# Tuning a minibinder against a Salmonella prophage protein

The target, a prophage protein from Salmonella enterica: MSTTIPEKFDGLTLDYEEAVDNTEKLLGAAFVLMNTGENKDTCLTIIEFAWLYQQAVLEYMRNKQNETRNQT

The starting design, a 78-residue minibinder: NESEEEAGELLIALAEESGSPNLYIIVLIMYIEIYIARGMPEEARELIEELKKTAKKAPPKIQERAKKLVEKYEKELQ

The two are predicted to dock like this:
């Protein structure tokens, strides 16, 4: 039984070009909020979400590579 | 204030583009924190109720995070 490779993470694309842009926006927001010192919960939540998103992007890339190799 | 507005615009745009429930929850948390910091408890309470409602539709791990944050914020607003 084969497993379907997910193409989205919480509605966000797993295509690396757009994912890099999305991650830049997330980290940019976190950096801006760090400078205020008043949005600690928000900043930590953004960073955790970005980390999980990056993990999903990396896993998608690995699955894509494995898919290519298995086509032999 | 300018920093908060800039961050909010980035997060809102990304949430709208993706339809991500987690990004919407992040936006709610940001404005709750802003309203608490500014001494605007009625505005914060409104958003806390929206957070509770939105979190009911989320996966269990996110519901757990939202529950902990709601407890924290309601304690802060006593």
């Amino acid at each position: 039984m084969s497993t379907t490779i997910p193409e989205k993470f919480d509605g966000l694309t797993l295509d690396y070009e757009e994912a890099v842009d999305n991650t830049e926006k997330l980290l940019g927001a976190a950096f801006v909020l760090m400078n205020t010192g008043e949005n600690k919960d928000t900043c930590l939540t953004i960073i955790e979400f970005a980390w999980l998103y990056q993990q999903a992007v990396l896993e998608y890339m690995r699955n894509k590579q494995n898919e290519t190799r298995n086509q032999t | 204030n300018e920093s908060e507005e800039e961050a909010g615009e980035l997060l809102i745009a990304l949430a709208e583009e993706s339809g991500s429930p987690n990004l919407y929850i992040i936006v709610l948390i940001m404005y709750i924190e802003i309203y608490i910091a500014r001494g605007m408890p009625e505005e914060a309470r409104e958003l806390i109720e929206e957070l509770k409602k939105t979190a009911k539709k989320a996966p269990p791990k996110i519901q757990e995070r939202a529950k902990k944050l709601v407890e924290k914020y309601e304690k802060e607003l006593q």

The site is largely helical. Target residues L12, L26, A29, L33, I46 and F49 offer a hydrophobic surface, accompanied by acidic D10, E38, D41 and E48. The binder meets it mainly with helices 1, 2 and 4. Below, residues belong to the binder unless marked as the target's.

Every structure and change in binding here is predicted, and none is measured.

## Trial 1: A to I at position 7, S to R at position 20

Problem: What do larger side chains do in helix 1 and the following loop?

Solution: The pair is predicted to be very damaging. A7 sat against target A29 and L33, and S20 hydrogen-bonded to target D10. The variant cannot be placed reliably, perhaps because one or both spots lack room.

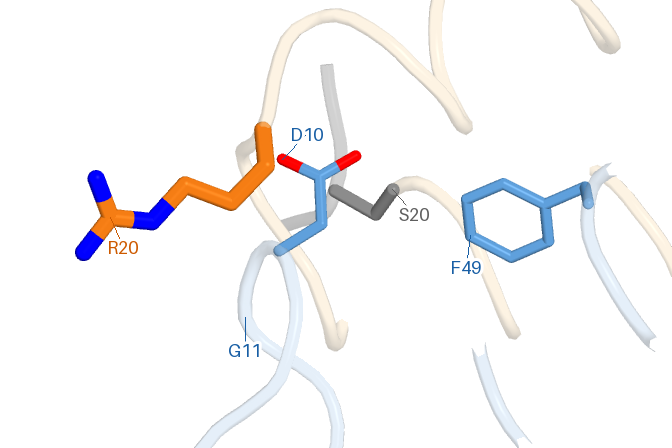
S to R at position 20 (old side chain gray, new orange), beside target D10, G11 and F49 (blue). Each close-up shows one of several predicted models, with close polar atoms joined by dashes; some don't hold up in repeat predictions, and the text doesn't count them.

## Trial 2: S to T at position 18, E to V at position 33

Problem: How do small branched residues fare in helices 1 and 2?

Solution: They are predicted to be tolerated, with no real gain, and are not kept. T18 adds target G11 to its contact with target L12. V33 removes a negative charge near target D41 but gives up hydrogen bonds to target D41 and T42. These effects may cancel.

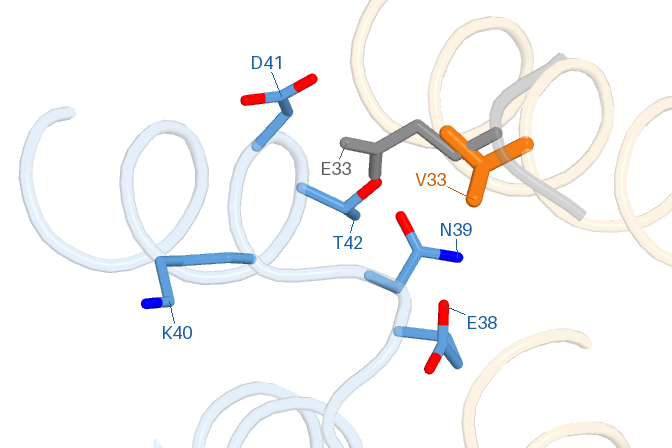
E to V at position 33, near target N39, D41 and T42.

## Trial 3: S to F at position 3, A to L at position 7

Problem: Does hydrophobic bulk suit the binder's N-terminal end?

Solution: This variant is far less likely to bind, by the model. S3 only grazed target V32 and T36, while A7 nestled against target A29 and L33. No dependable pose emerges. Crowding is plausible, though either mutation could be responsible.

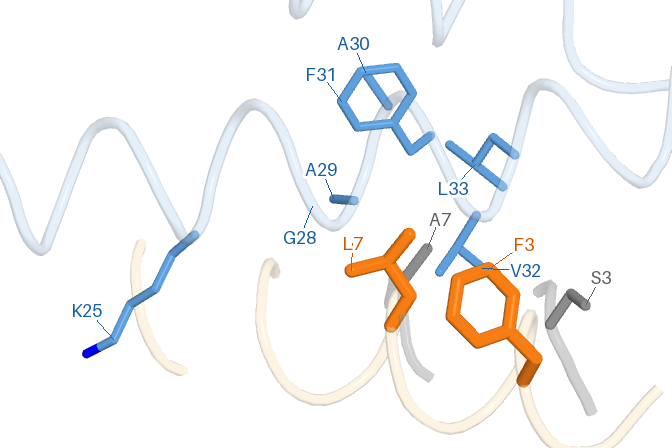
A to L at position 7 and S to F at position 3, overlaid on the earlier pose near target A29, V32 and L33.

## Trial 4: P to S at position 21, L to I at position 23

Problem: What comes of reshaping the start of helix 2?

Solution: The design is predicted to bind better, and both mutations carry forward. P21 scarcely reached target D10, whereas S21 hydrogen-bonds to it through the backbone, probably using the amide hydrogen that proline lacks. I23 keeps target L12 and F49 and adds target L26. Either could explain the gain.

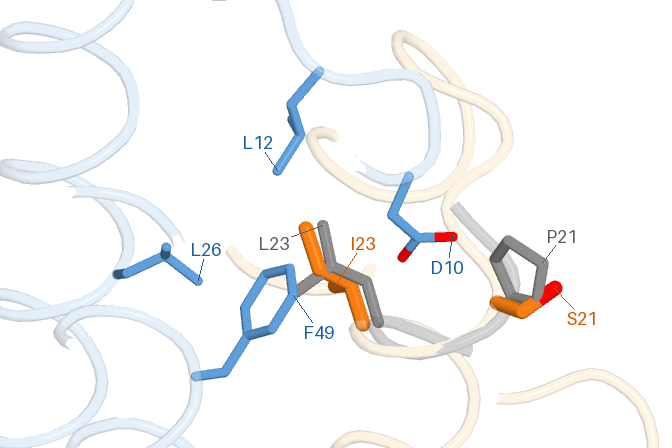
L to I at position 23 and P to S at position 21, with target D10, L12, L26 and F49.

## Trial 5: A to L at position 7, K to Y at position 72

Problem: How does leucine in helix 1 combine with tyrosine in helix 4?

Solution: The combination is computed to be unfavorable. The binder shifts, and L7 lies against target K25, G28 and A29, leaving target L33. Y72 forfeits lysine's salt bridge to target D41 and merely brushes target N39. Both the displacement and the lost charge may matter.

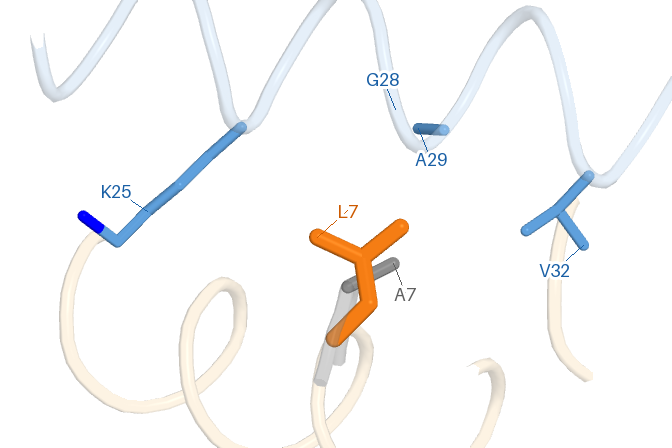
A to L at position 7 near target K25, G28 and A29, with the old binder overlaid on the new pose.

## Trial 6: L to V at position 14, R to K at position 65

Problem: Do conservative swaps in helices 1 and 4 matter?

Solution: The variant is predicted to bind worse. Yet V14 retains target L12, N22 and L26 and adds target K25, while K65 preserves the salt bridge to target E48. The contacts do not explain the decline.

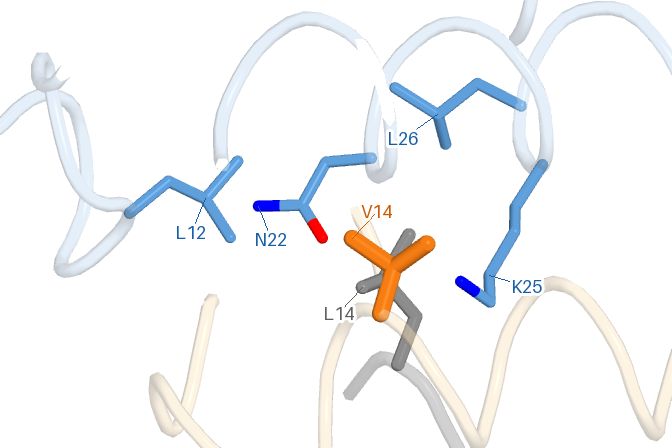
L to V at position 14, among target L12, N22, K25 and L26.

## Trial 7: L to K at position 10, L to E at position 14

Problem: What happens when charges replace two helix 1 leucines?

Solution: The result is computed to be strongly unfavorable. L10 covered target A29, and L14 touched target L12, N22 and L26. The binder now finds no convincing placement, probably because burying charge against a largely nonpolar surface is costly.

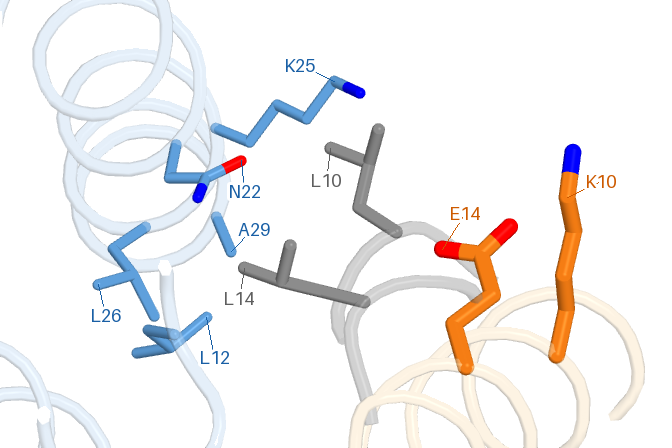
L to E at position 14 and L to K at position 10, overlaid on the earlier pose near target L12, L26 and A29.

## Trial 8: M to F at position 30

Problem: Does an aromatic ring suit the middle of helix 2?

Solution: It is predicted to be advantageous and joins the best design so far. Like methionine, F30 rests on target L33 and T42, with a backbone hydrogen bond to the latter. Elsewhere, L10 gains target K25. The stiffer ring may fill the same space more snugly.

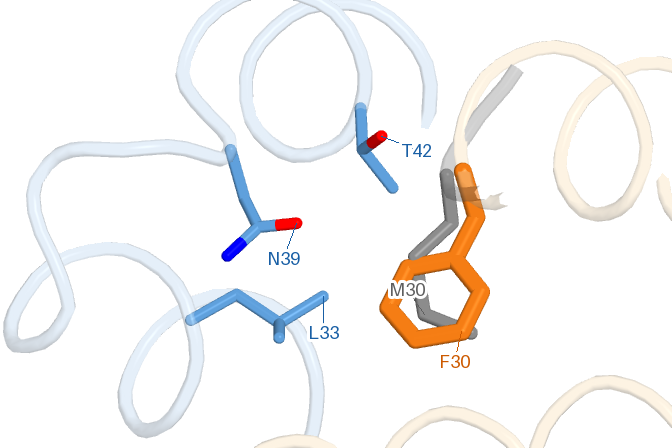
M to F at position 30, beside target L33, N39 and T42.

## Trial 9: L to S at position 14, F to S at position 30

Problem: How does serine fare in helices 1 and 2?

Solution: Predicted binding is far worse. L14 leaned on target K25 and L26, and F30 on target L33 and T42. No reliable complex forms in the model, suggesting that small polar side chains cannot replace this packing.

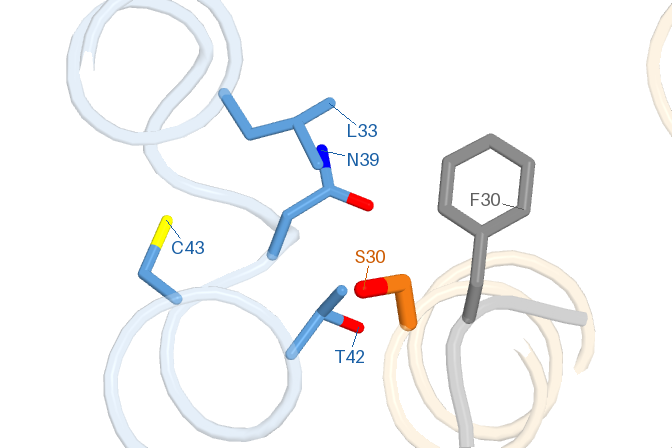
F to S at position 30, overlaid on the earlier pose near target L33 and T42.

## Trial 10: N to Y at position 22, Y to S at position 73

Problem: What if helix 2 gains a tyrosine and helix 4 gives one up?

Solution: The design is less likely to bind, by the model. Y22 keeps target F49 and the backbone hydrogen bond to target D10, but loses asparagine's side-chain bond to that aspartate. S73 drops the hydrogen bond to target D41. Either loss could be the cause.

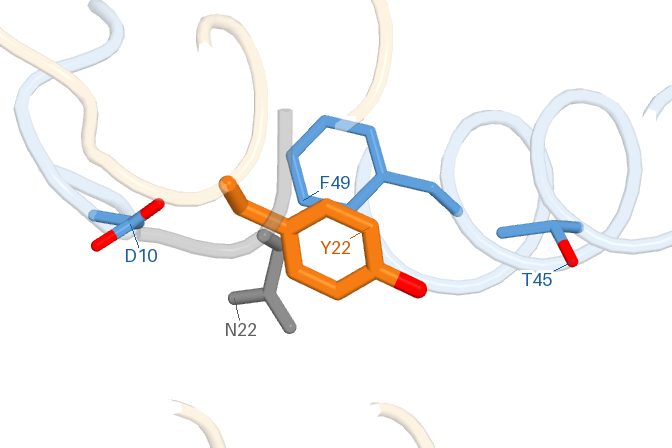
N to Y at position 22, with target D10, T45 and F49.

## Trial 11: E to S at position 4, F to P at position 30

Problem: What follows from serine in helix 1 and proline in helix 2?

Solution: Together they are predicted to be severely damaging. E4 hydrogen-bonded to target N39, albeit near acidic target E38, and F30 covered target L33 and T42. The pose becomes uncertain. Proline removes the aromatic ring and may distort the helix, but its effect is not isolated.

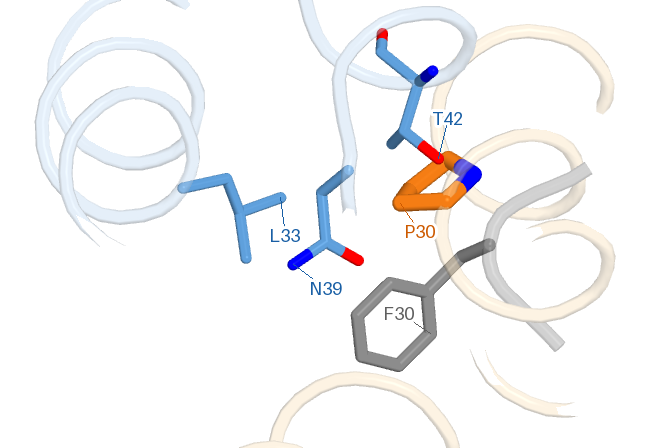
F to P at position 30, overlaid on the earlier pose near target L33, N39 and T42.

## Trial 12: Y to L at position 24, I to V at position 29, P to S at position 59, K to R at position 61

Problem: How do mutations across helix 2, a loop and helix 4 add up?

Solution: The set is computed to be favorable, and all four are kept. K61 only skimmed target E48, whereas R61 forms a salt bridge with it. V29 keeps target T42 but lets go of target D41 and T45, and neither L24 nor S59 touches the target steadily. The bridge is a plausible but unproven contributor.

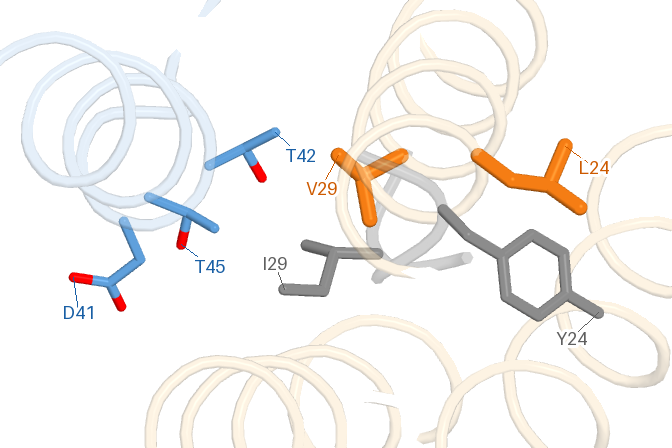
I to V at position 29 and Y to L at position 24, with target D41, T42 and T45.

## Trial 13: S to D at position 18

Problem: Does an acid suit the end of helix 1?

Solution: This mutation alone is predicted to be very damaging. S18 touched target G11 and L12, and D18 keeps only the glycine. Since neutral threonine appeared tolerated in trial 2, charge is the suspect, perhaps through partial burial or repulsion from target D10.

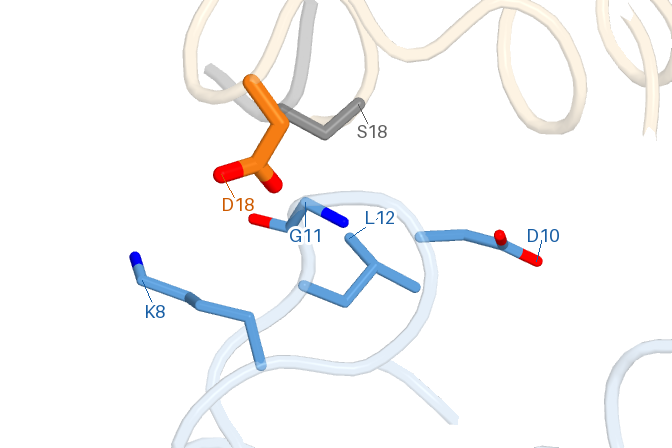
S to D at position 18, beside target D10, G11 and L12.

## Trial 14: L to Q at position 14, L to F at position 69

Problem: What if one leucine turns polar and another aromatic?

Solution: The variant is predicted to bind worse. Q14 hydrogen-bonds to the backbone of target N22 but abandons target L12 and L26. In helix 4, F69 trades target D41 for target T45, and R61 loses its salt bridge. New hydrogen bonds apparently fail to repay these losses.

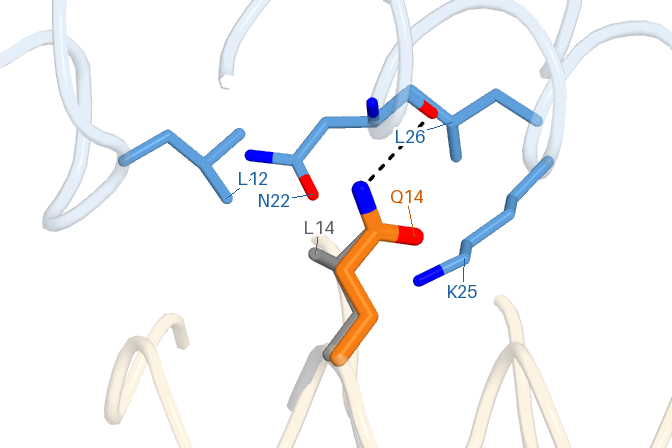
L to Q at position 14, among target L12, N22 and L26.

## Trial 15: E to R at position 33, I to Q at position 34

Problem: What do a charge reversal and an amide do late in helix 2?

Solution: The design is more likely to bind, by the model, and becomes the best design so far. E33 hydrogen-bonded to target T42, and both old residues touched target L33. In a shifted pose, R33 forms a salt bridge with target E38 and Q34 hydrogen-bonds to target N39. Together they probably complement this acidic, polar loop better.

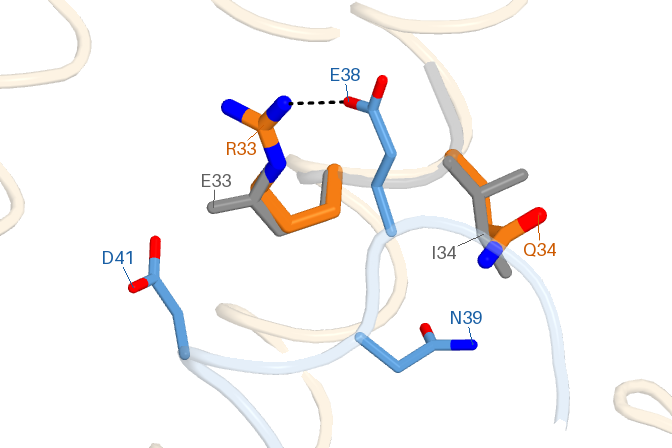
E to R at position 33 and I to Q at position 34 near target E38, N39 and D41, with the old binder overlaid on the new pose.

## Trial 16: S to E at position 3, R to A at position 33, Q to L at position 34, R to Q at position 65

Problem: How does a more negative binder with a less polar helix 2 fare?

Solution: The changes are computed to be highly unfavorable. The pose moves, and A33 settles on target L33 and T42, but the links from positions 33 and 34 to target E38 and N39 vanish. Q65 reduces the salt bridge with target E48 to a hydrogen bond, while E3 stays peripheral. Weaker charge pairing is a likely explanation.

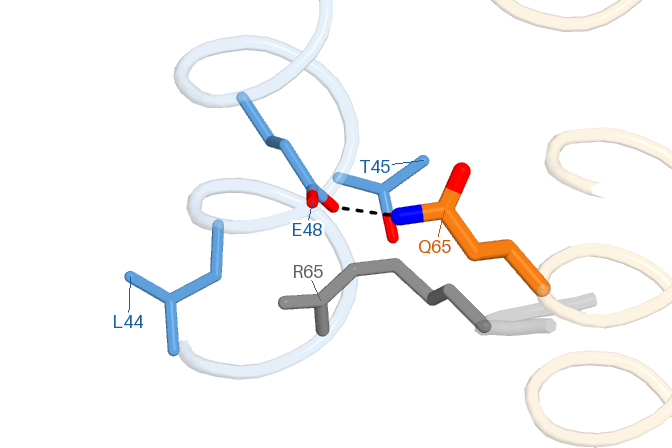
R to Q at position 65, beside target L44, T45 and E48.

## The resulting design

The overall best comes from trial 15: NESEEEAGELLIALAEESGSSNILIIVLVFYIRQYIARGMPEEARELIEELKKTAKKASPRIQERAKKLVEKYEKELQ

It combines the mutations of trials 4, 8, 12 and 15. Its interface is confidently modelled, and it is predicted to bind far better than the start.

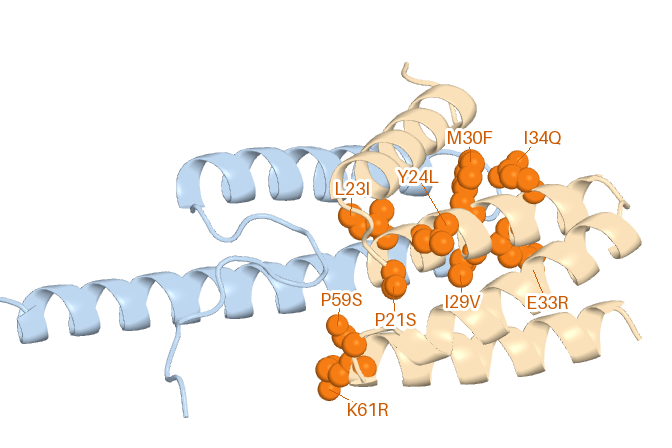
The final complex, with the target pale blue, the binder pale orange and mutated side chains as orange spheres.

## What this target wants

The predictions favor a hydrophobic center built from L10, L11, L14, I23, I26 and F30, with a small alanine at position 7. Of the retained mutations, only F30 shows its benefit alone.

Around that center, they favor polar partners. S20, the S21 backbone and N22 engage target D10, while Q34 meets target N39 and Y73 meets target D41. Positive side chains answer the acids: R33 for target E38, R61 and R65 for target E48, and K72 for target D41.

They argue against aspartate at position 18. On evidence from combined mutations, they also disfavor bulk at position 7, smaller or polar residues at 14, serine or proline at 30, and removing the positive charges that face the target's acids.